The target is the ESX-1 secretion-associated protein from Mycobacteriaceae.

Target sequence: MDVDLEALRKLSPELREQAQKLCNRAANPTRVEAGDAPSLTAVRRLVTEVIPELQRMFAARCVNMADLSEQAQTRFGDTEEYVRQTILSAASLSRPR

Starting minibinder sequence: GPNNGGGDRNFFAYIDDPEAKRQVLQAVKDVIAAADAFKADPDSPAKAQALMDAMENLIRLLEKYYDQLDQGLVDDIVGILKDVIKEFRLLQ

Co-folded model of the target and the binder:
């Protein structure tokens, strides 16, 4: 019955803040000392390439969720059923577009 | 070069245990491989879980060998891995 529209309005800024945090972390990875030992090379690849790529994927998902939340807010109002169906559609997709 | 001093953090600076080096290296490689598999199929719950399991195993080994490793770098890496695992669970 009661969609908390005030909580929904706060969700988009929180998701965009999280996306920005993830992007900043991806752009500033943990530094690993230069060297060619196999274990050091593997750790460097993990923290400078693999983890940042995952963080960027998560940031994109947060932006997609924020976009959906804003679309719901922009079209409403007062139509509880439309907002409910928009939220259910986003949840049922289970993947970012 | 021949000078091993200086530079940013040296992950294995203090480790003289070849078994610990092998286990940690293999765990890192396992995370990288699981991440590549996940990136190729990011909607697979099984691949997301396999990646989280690989990261948890790496965390376990880094904590097991903590006294033999660069503890500041281990703390940073473990923190990053835990944050990524948390994001996985929230976005699942």
């Amino acid at each position: 019955m009661d969609v908390d529209l005030e909580a929904l309005r706060k969700l988009s800024p929180e998701l965009r803040e999280q996306a920005q945090k993830l992007c900043n972390r991806a752009a500033n990875p943990t530094r690993v000392e230069a060297g060619d030992a196999p274990s050091l090379t593997a750790v460097r690849r993990l923290v400078t390439e693999v983890i940042p790529e995952l963080q960027r994927m998560f940031a994109a998902r947060c932006v997609n969720m924020a976009d959906l939340s804003e679309q719901a807010q922009t079209r409403f109002g007062d139509t509880e059923e439309y907002v409910r169906q928009t939220i259910l559609s986003a949840a049922s997709l289970s993947r970012p577009r | 070069g021949p000078n091993n001093g200086g530079g940013d953090r040296n992950f294995f600076a203090y480790i003289d245990d070849p078994e610990a080096k092998r286990q940690v290296l293999q765990a890192v490689k396992d995370v990288i491989a699981a991440a590549d598999a996940f990136k190729a199929d990011p909607d697979s719950p099984a691949k997301a879980q396999a990646l989280m399991d690989a990261m948890e195993n790496l965390i376990r080994l880094l904590e097991k060998y903590y006294d033999q490793l660069d503890q500041g770098l281990v703390d940073d890496i473990v923190g990053i891995l835990k944050d990524v695992i948390k994001e996985f669970r929230l976005l699942q």

However plausible they look, all structures and binding effects described here are computed predictions, not measurements.

The first variant makes the substitution E87Y in helix 3 of the starting design, which serves as the template. Glu87 hydrogen-bonds to target Gln18 and rests against target Phe58. When E87Y is introduced, predicted binding is essentially unchanged. Tyrosine keeps both interactions and adds close contact with target Gln18 and Leu22, apparently for no net benefit, so it is not retained.

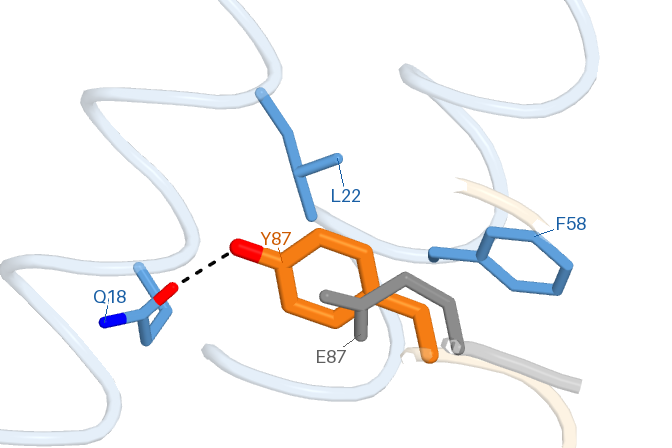
E87Y, with the old side chain in gray, the new one in orange, and target Gln18, Leu22 and Phe58 in blue. Only one of the repeated predictions is pictured each time, with dashes for its possible hydrogen bonds; the text follows the consensus of the predictions, so the two can differ.

F88M changes the neighbouring binder residue, whose ring lies against target Phe58. The binder with F88M is predicted to match the template. Methionine still reaches Phe58, though binder Val84 loses target Ile51. An aromatic ring seems optional here, but the template keeps Phe88.

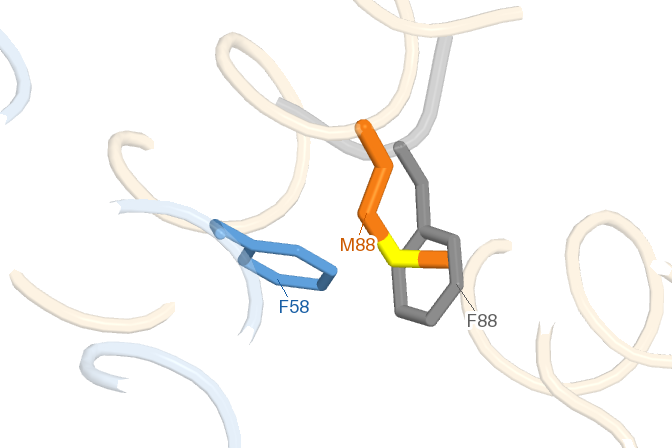
F88M beside target Phe58.

L91F alters the end of helix 3, where Leu91 meets target Phe58, Arg61 and Met65. This substitution leaves computed affinity as is. Phenylalanine holds those partners and adds target Cys62, suggesting room for a larger nonpolar group but no reward for it. Leu91 stays.

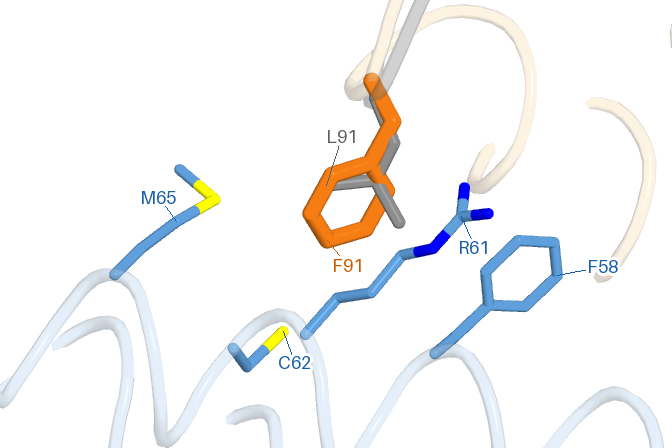
L91F with target Phe58, Arg61, Cys62 and Met65.

L91M puts a flexible chain in place of the same leucine, against target Phe58, Arg61 and Met65. When it is introduced, the modelled complex is about as tight as before. Methionine gives up Phe58 and picks up target Cys62, perhaps an even trade, and the template stands.

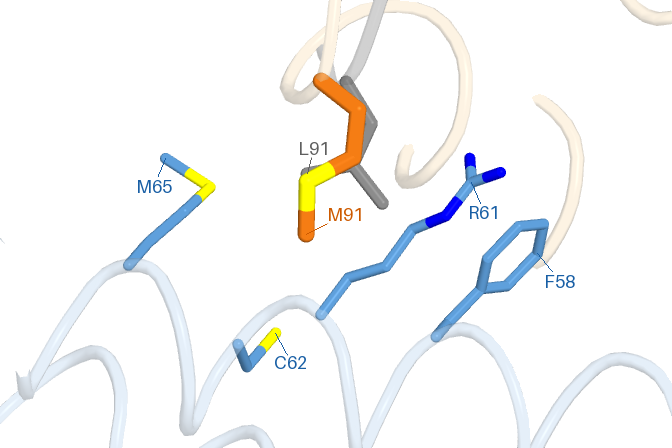
L91M with target Phe58, Arg61, Cys62 and Met65.

In helix 2, L51I reshapes a binder leucine that leans on target Leu54. The thing to know about L51I is that it leaves the predicted interaction alone. Isoleucine only grazes Leu54, so this contact may contribute little. It is not carried forward.

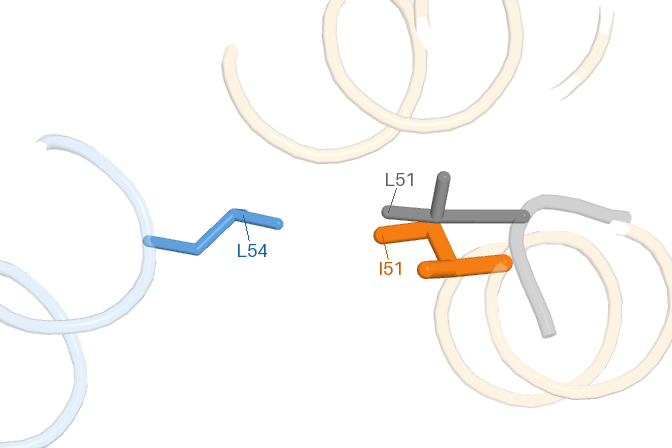
L51I beside target Leu54.

A35S adds a hydroxyl to a helix 1 alanine that lightly brushes target Val50 and Leu54. When A35S enters the template, predicted binding is weakened. Serine makes the same faint contacts, while binder Val84 loses target Ile51. The likely cost is a polar group shielded from water by nonpolar neighbours that offer no hydrogen bond in return. Ala35 stays.

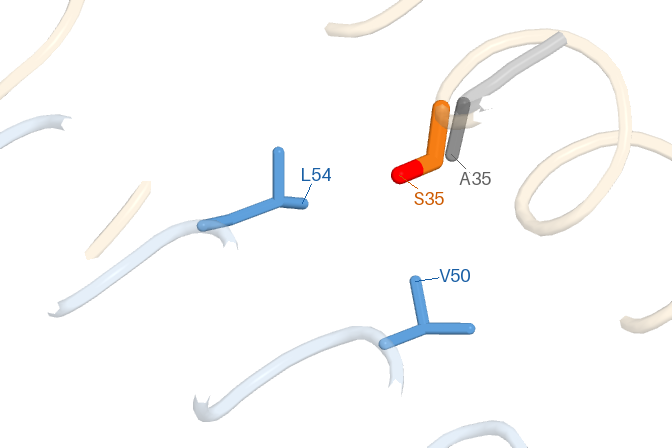
A35S with target Val50 and Leu54.

E87A shortens the binder glutamate that bonds to target Gln18 and touches target Phe58. The binder with E87A is predicted to outbind the template. Alanine only skims target Gln18, Leu22, Phe58 and Cys62, but contacts form elsewhere: binder Phe38 with target Arg61, binder Met52 with target Phe58, and binder Ile80 with target Arg25. Binder Val84 loses target Ile51. Since tyrosine also removes the charge, without benefit, small size probably matters, letting the surfaces settle together. This variant becomes the template.

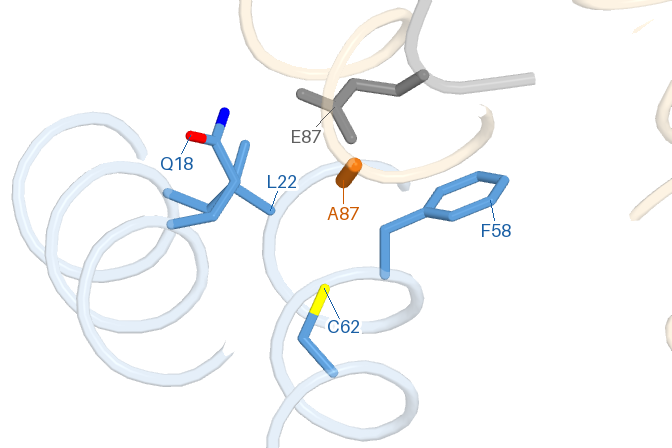
E87A with target Gln18, Leu22, Phe58 and Cys62.

V84I enlarges a helix 3 valine that sits against target Phe58. This change leaves expected affinity where it is. Isoleucine keeps Phe58 and reaches target Gln55, as does binder Ile80. Binder Ile32 also meets target Ala42, and binder Asp76 gains a backbone hydrogen bond with target Arg25. The added contacts bring no evident gain, and Val84 remains.

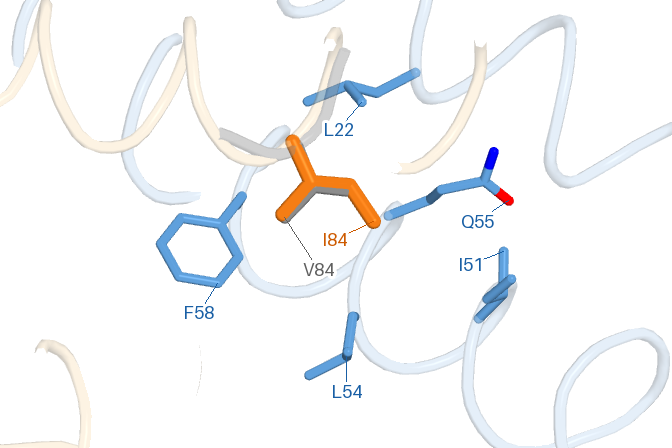
V84I among target Leu22, Ile51, Leu54, Gln55 and Phe58.

L91Y replaces binder Leu91, which in this template touches target Phe58, Arg61, Cys62 and Met65. When L91Y is introduced, the modelled complex is far weaker. Tyrosine keeps Arg61 and Met65 but loses Phe58 and Cys62. On the earlier template, phenylalanine is tolerated and methionine loses Phe58 harmlessly. That points to a poorly accommodated hydroxyl, although the newer template might also leave less room for a ring. Leu91 is kept.

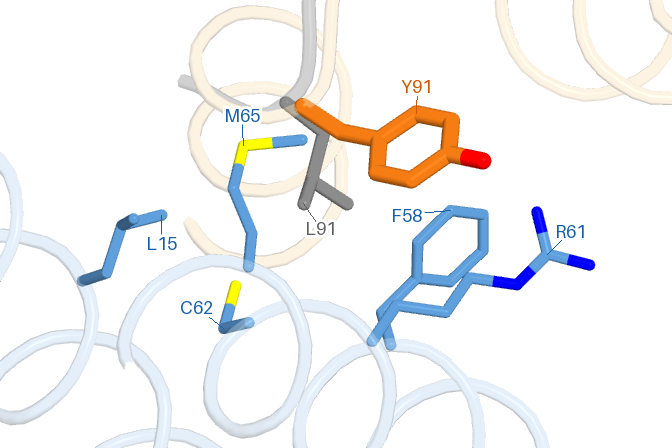
L91Y among target Leu15, Phe58, Arg61, Cys62 and Met65.

L90N changes the adjacent binder leucine, which lies across Glu14, Leu15 and Gln18 on a target helix. The thing to know about L90N is that it weakens the predicted interaction. Asparagine makes only glancing contact with Leu15 and Gln18, and binder Leu91 slips off target Phe58. Binder Lys86 no longer sits near the like charge of target Lys21, but the lost nonpolar contact seems to outweigh that relief. Leu90 stays.

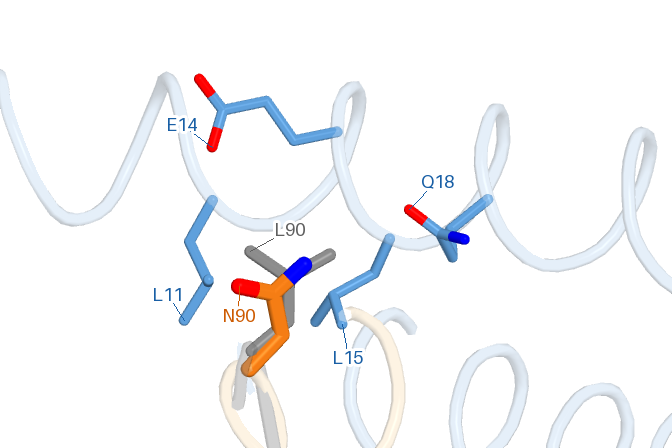
L90N with target Leu11, Glu14, Leu15 and Gln18.

In the binder's N-terminal loop, F11L replaces a ring that rests on target Val43. When F11L is introduced into the template, predicted binding improves. Leucine hardly reaches Val43, so the contacts do not explain the gain; possibly the loop accommodates a smaller side chain more easily. The template now carries both E87A and F11L.

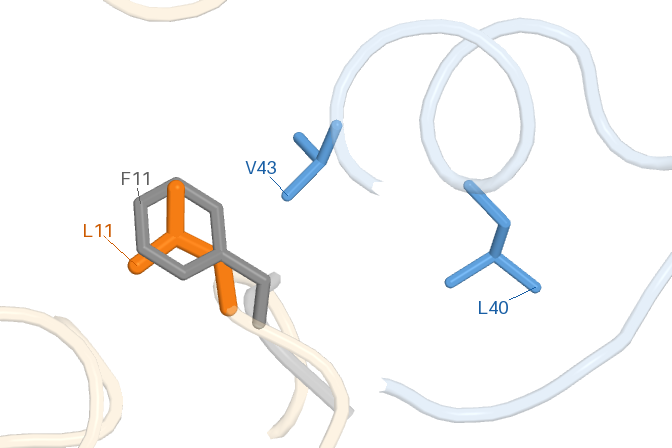
F11L with target Leu40 and Val43.

F88M comes up again on this template, where binder Phe88 still meets target Phe58. The binder with F88M matches the template in computed affinity. Methionine preserves that contact, while binder Lys39 loses target Met57 and binder Met52 loses target Phe58. Either nonpolar side chain appears to serve, and Phe88 is retained.

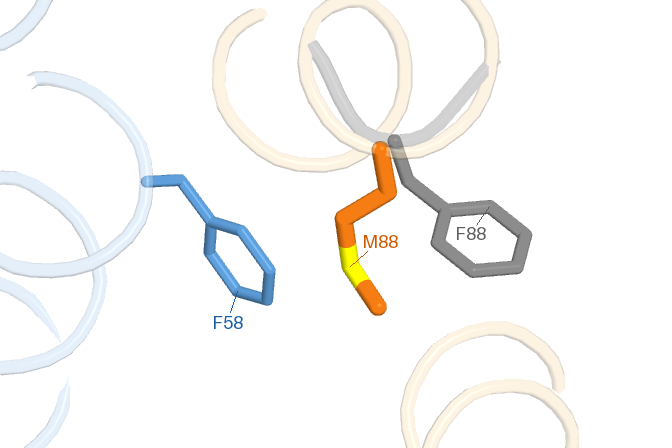
F88M next to target Phe58.

K29L replaces a helix 1 lysine that has no consistent partner on the target. The substitution leaves predicted affinity as is. Leucine just brushes target Ala42, probably too peripheral a contact to bury much surface. The template is unchanged.

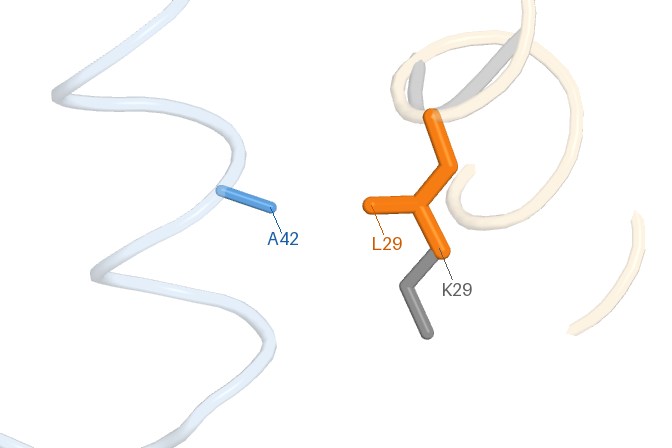
K29L beside target Ala42.

D8K reverses the charge of a binder loop residue that forms a salt bridge with target Arg31 and touches target Val32 and Glu33. When D8K is introduced, the complex is predicted to be no different in strength. Lysine loses the bridge and only skims Val32 and Glu33. The ion pair may be worth little, as is common where water competes for the charges. Asp8 remains.

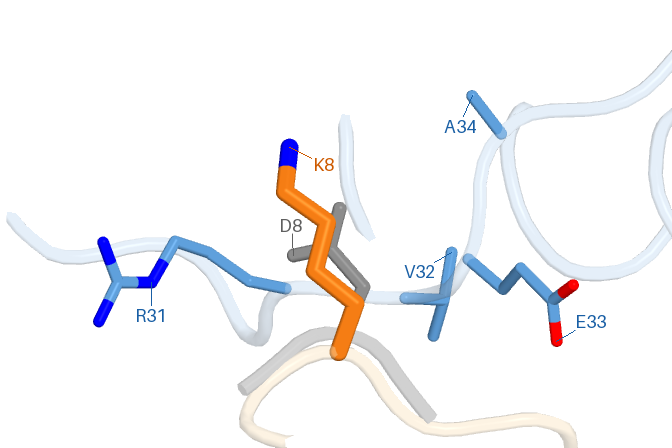
D8K with target Arg31, Val32, Glu33 and Ala34.

L58M alters a helix 2 leucine in marginal contact with target Leu46. The thing to know about L58M is that it leaves the modelled interaction about as strong as before. Methionine sits more fully against Leu46, but ordering its flexible chain may offset that benefit. The binder keeps Leu58.

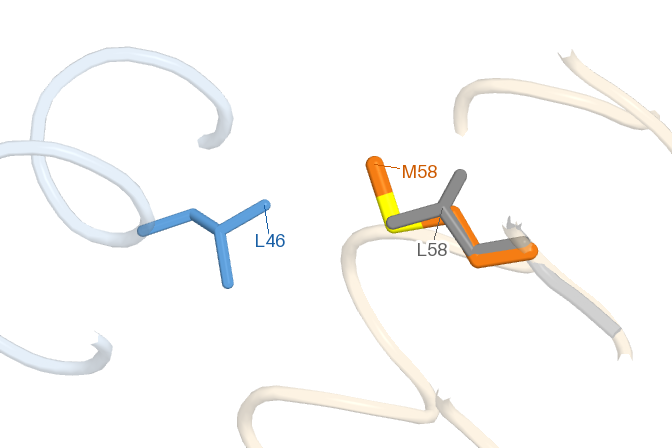
L58M beside target Leu46.

L51F enlarges the binder leucine that adjoins target Leu54. When L51F is placed in the template, expected binding is essentially unchanged. The ring reaches target Leu54 and Phe58, binder Lys39 shifts from target Met57 to Leu54, and binder Ile80 gains target Val47. With isoleucine also neutral, the position seems tolerant of different nonpolar shapes. Binder Leu51 stays.

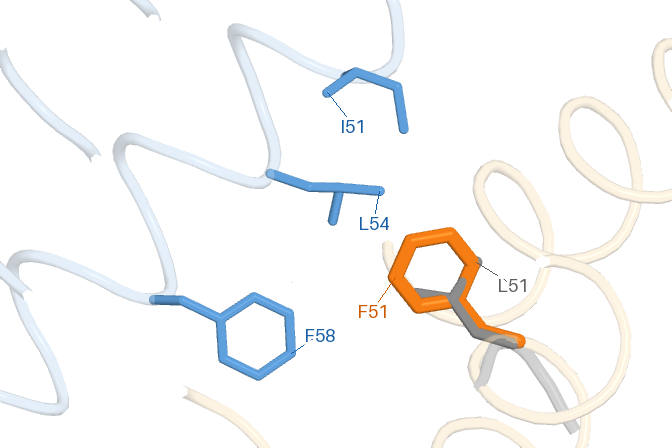
L51F with target Ile51, Leu54 and Phe58.

V28I extends a helix 1 valine nestled among target Ala42, Val43 and Leu46. The binder with V28I is predicted to perform on a par with the template. Isoleucine keeps Ala42 and Leu46 but loses Val43, and binder Asn10 parts from target Glu33. Valine seems to fill the space adequately and is kept.

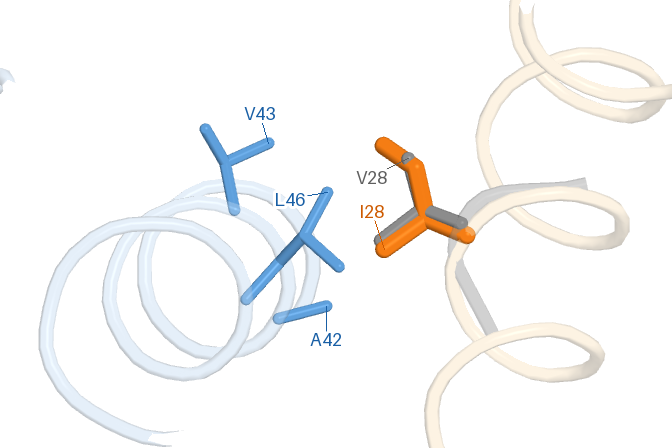
V28I among target Ala42, Val43 and Leu46.

R9Y changes a binder loop residue whose backbone hydrogen-bonds to that of target Glu33. When R9Y is introduced, the computed complex is about equally tight. Tyrosine keeps that bond, adds another with the backbone of target Arg31, and rests on target Thr30. Binder Asp8 and Ile32 gain close contact with target Arg31 and Arg45 respectively, and binder Asp76 forms a salt bridge with target Arg25. Meanwhile binder Phe12 loses target Val43 and binder Leu73 loses target Val32. Gains and losses plausibly cancel, and Arg9 remains.

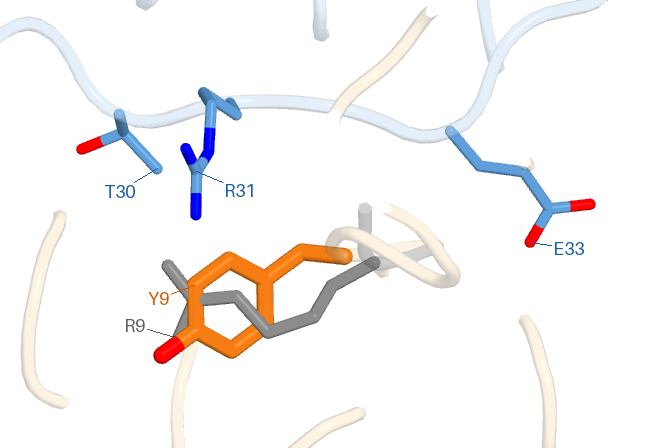
R9Y with target Thr30, Arg31 and Glu33.

The best design in the series carries E87A and F11L. It ranks far above the start in predicted binding, and its interface is modelled with confidence.

Final sequence: GPNNGGGDRNLFAYIDDPEAKRQVLQAVKDVIAAADAFKADPDSPAKAQALMDAMENLIRLLEKYYDQLDQGLVDDIVGILKDVIKAFRLLQ

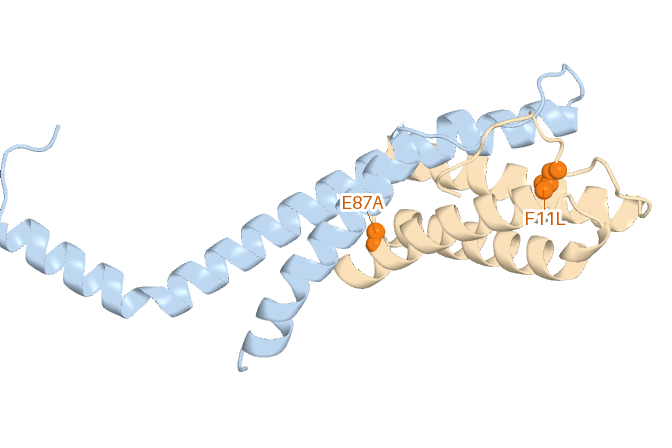
The final complex, with the target in pale blue, the binder in pale orange, and binder Leu11 and Ala87 as orange spheres.

The predictions favor a binder that covers the target's nonpolar helical surface from Ala42 to Met65. Binder Val28, Val31 and Ile32 gather around target Leu46, and binder Ile77, Ile80 and Leu81 cover target Val47 and Ile51. Binder Phe38, Met52, Val84, Phe88 and Leu91 surround target Phe58. Polar contacts accompany this core, including salt bridges from binder Asp36 and Lys39 to target Arg45 and Glu53 respectively, though no variant tests those pairs.

Among the binder positions varied, the predictions favor alanine at 35 and 87, leucine over phenylalanine at 11, leucine at 90, and a nonpolar side chain at 91. Positions 28, 51, 58, 84 and 88 accept the nonpolar alternatives tried, and the changes at 8, 9 and 29 make little difference, so extra contacts alone are a poor guide to predicted affinity. The substitutions to avoid bring polar groups against nonpolar parts of the target: serine at 35, asparagine at 90 and, above all, tyrosine at 91.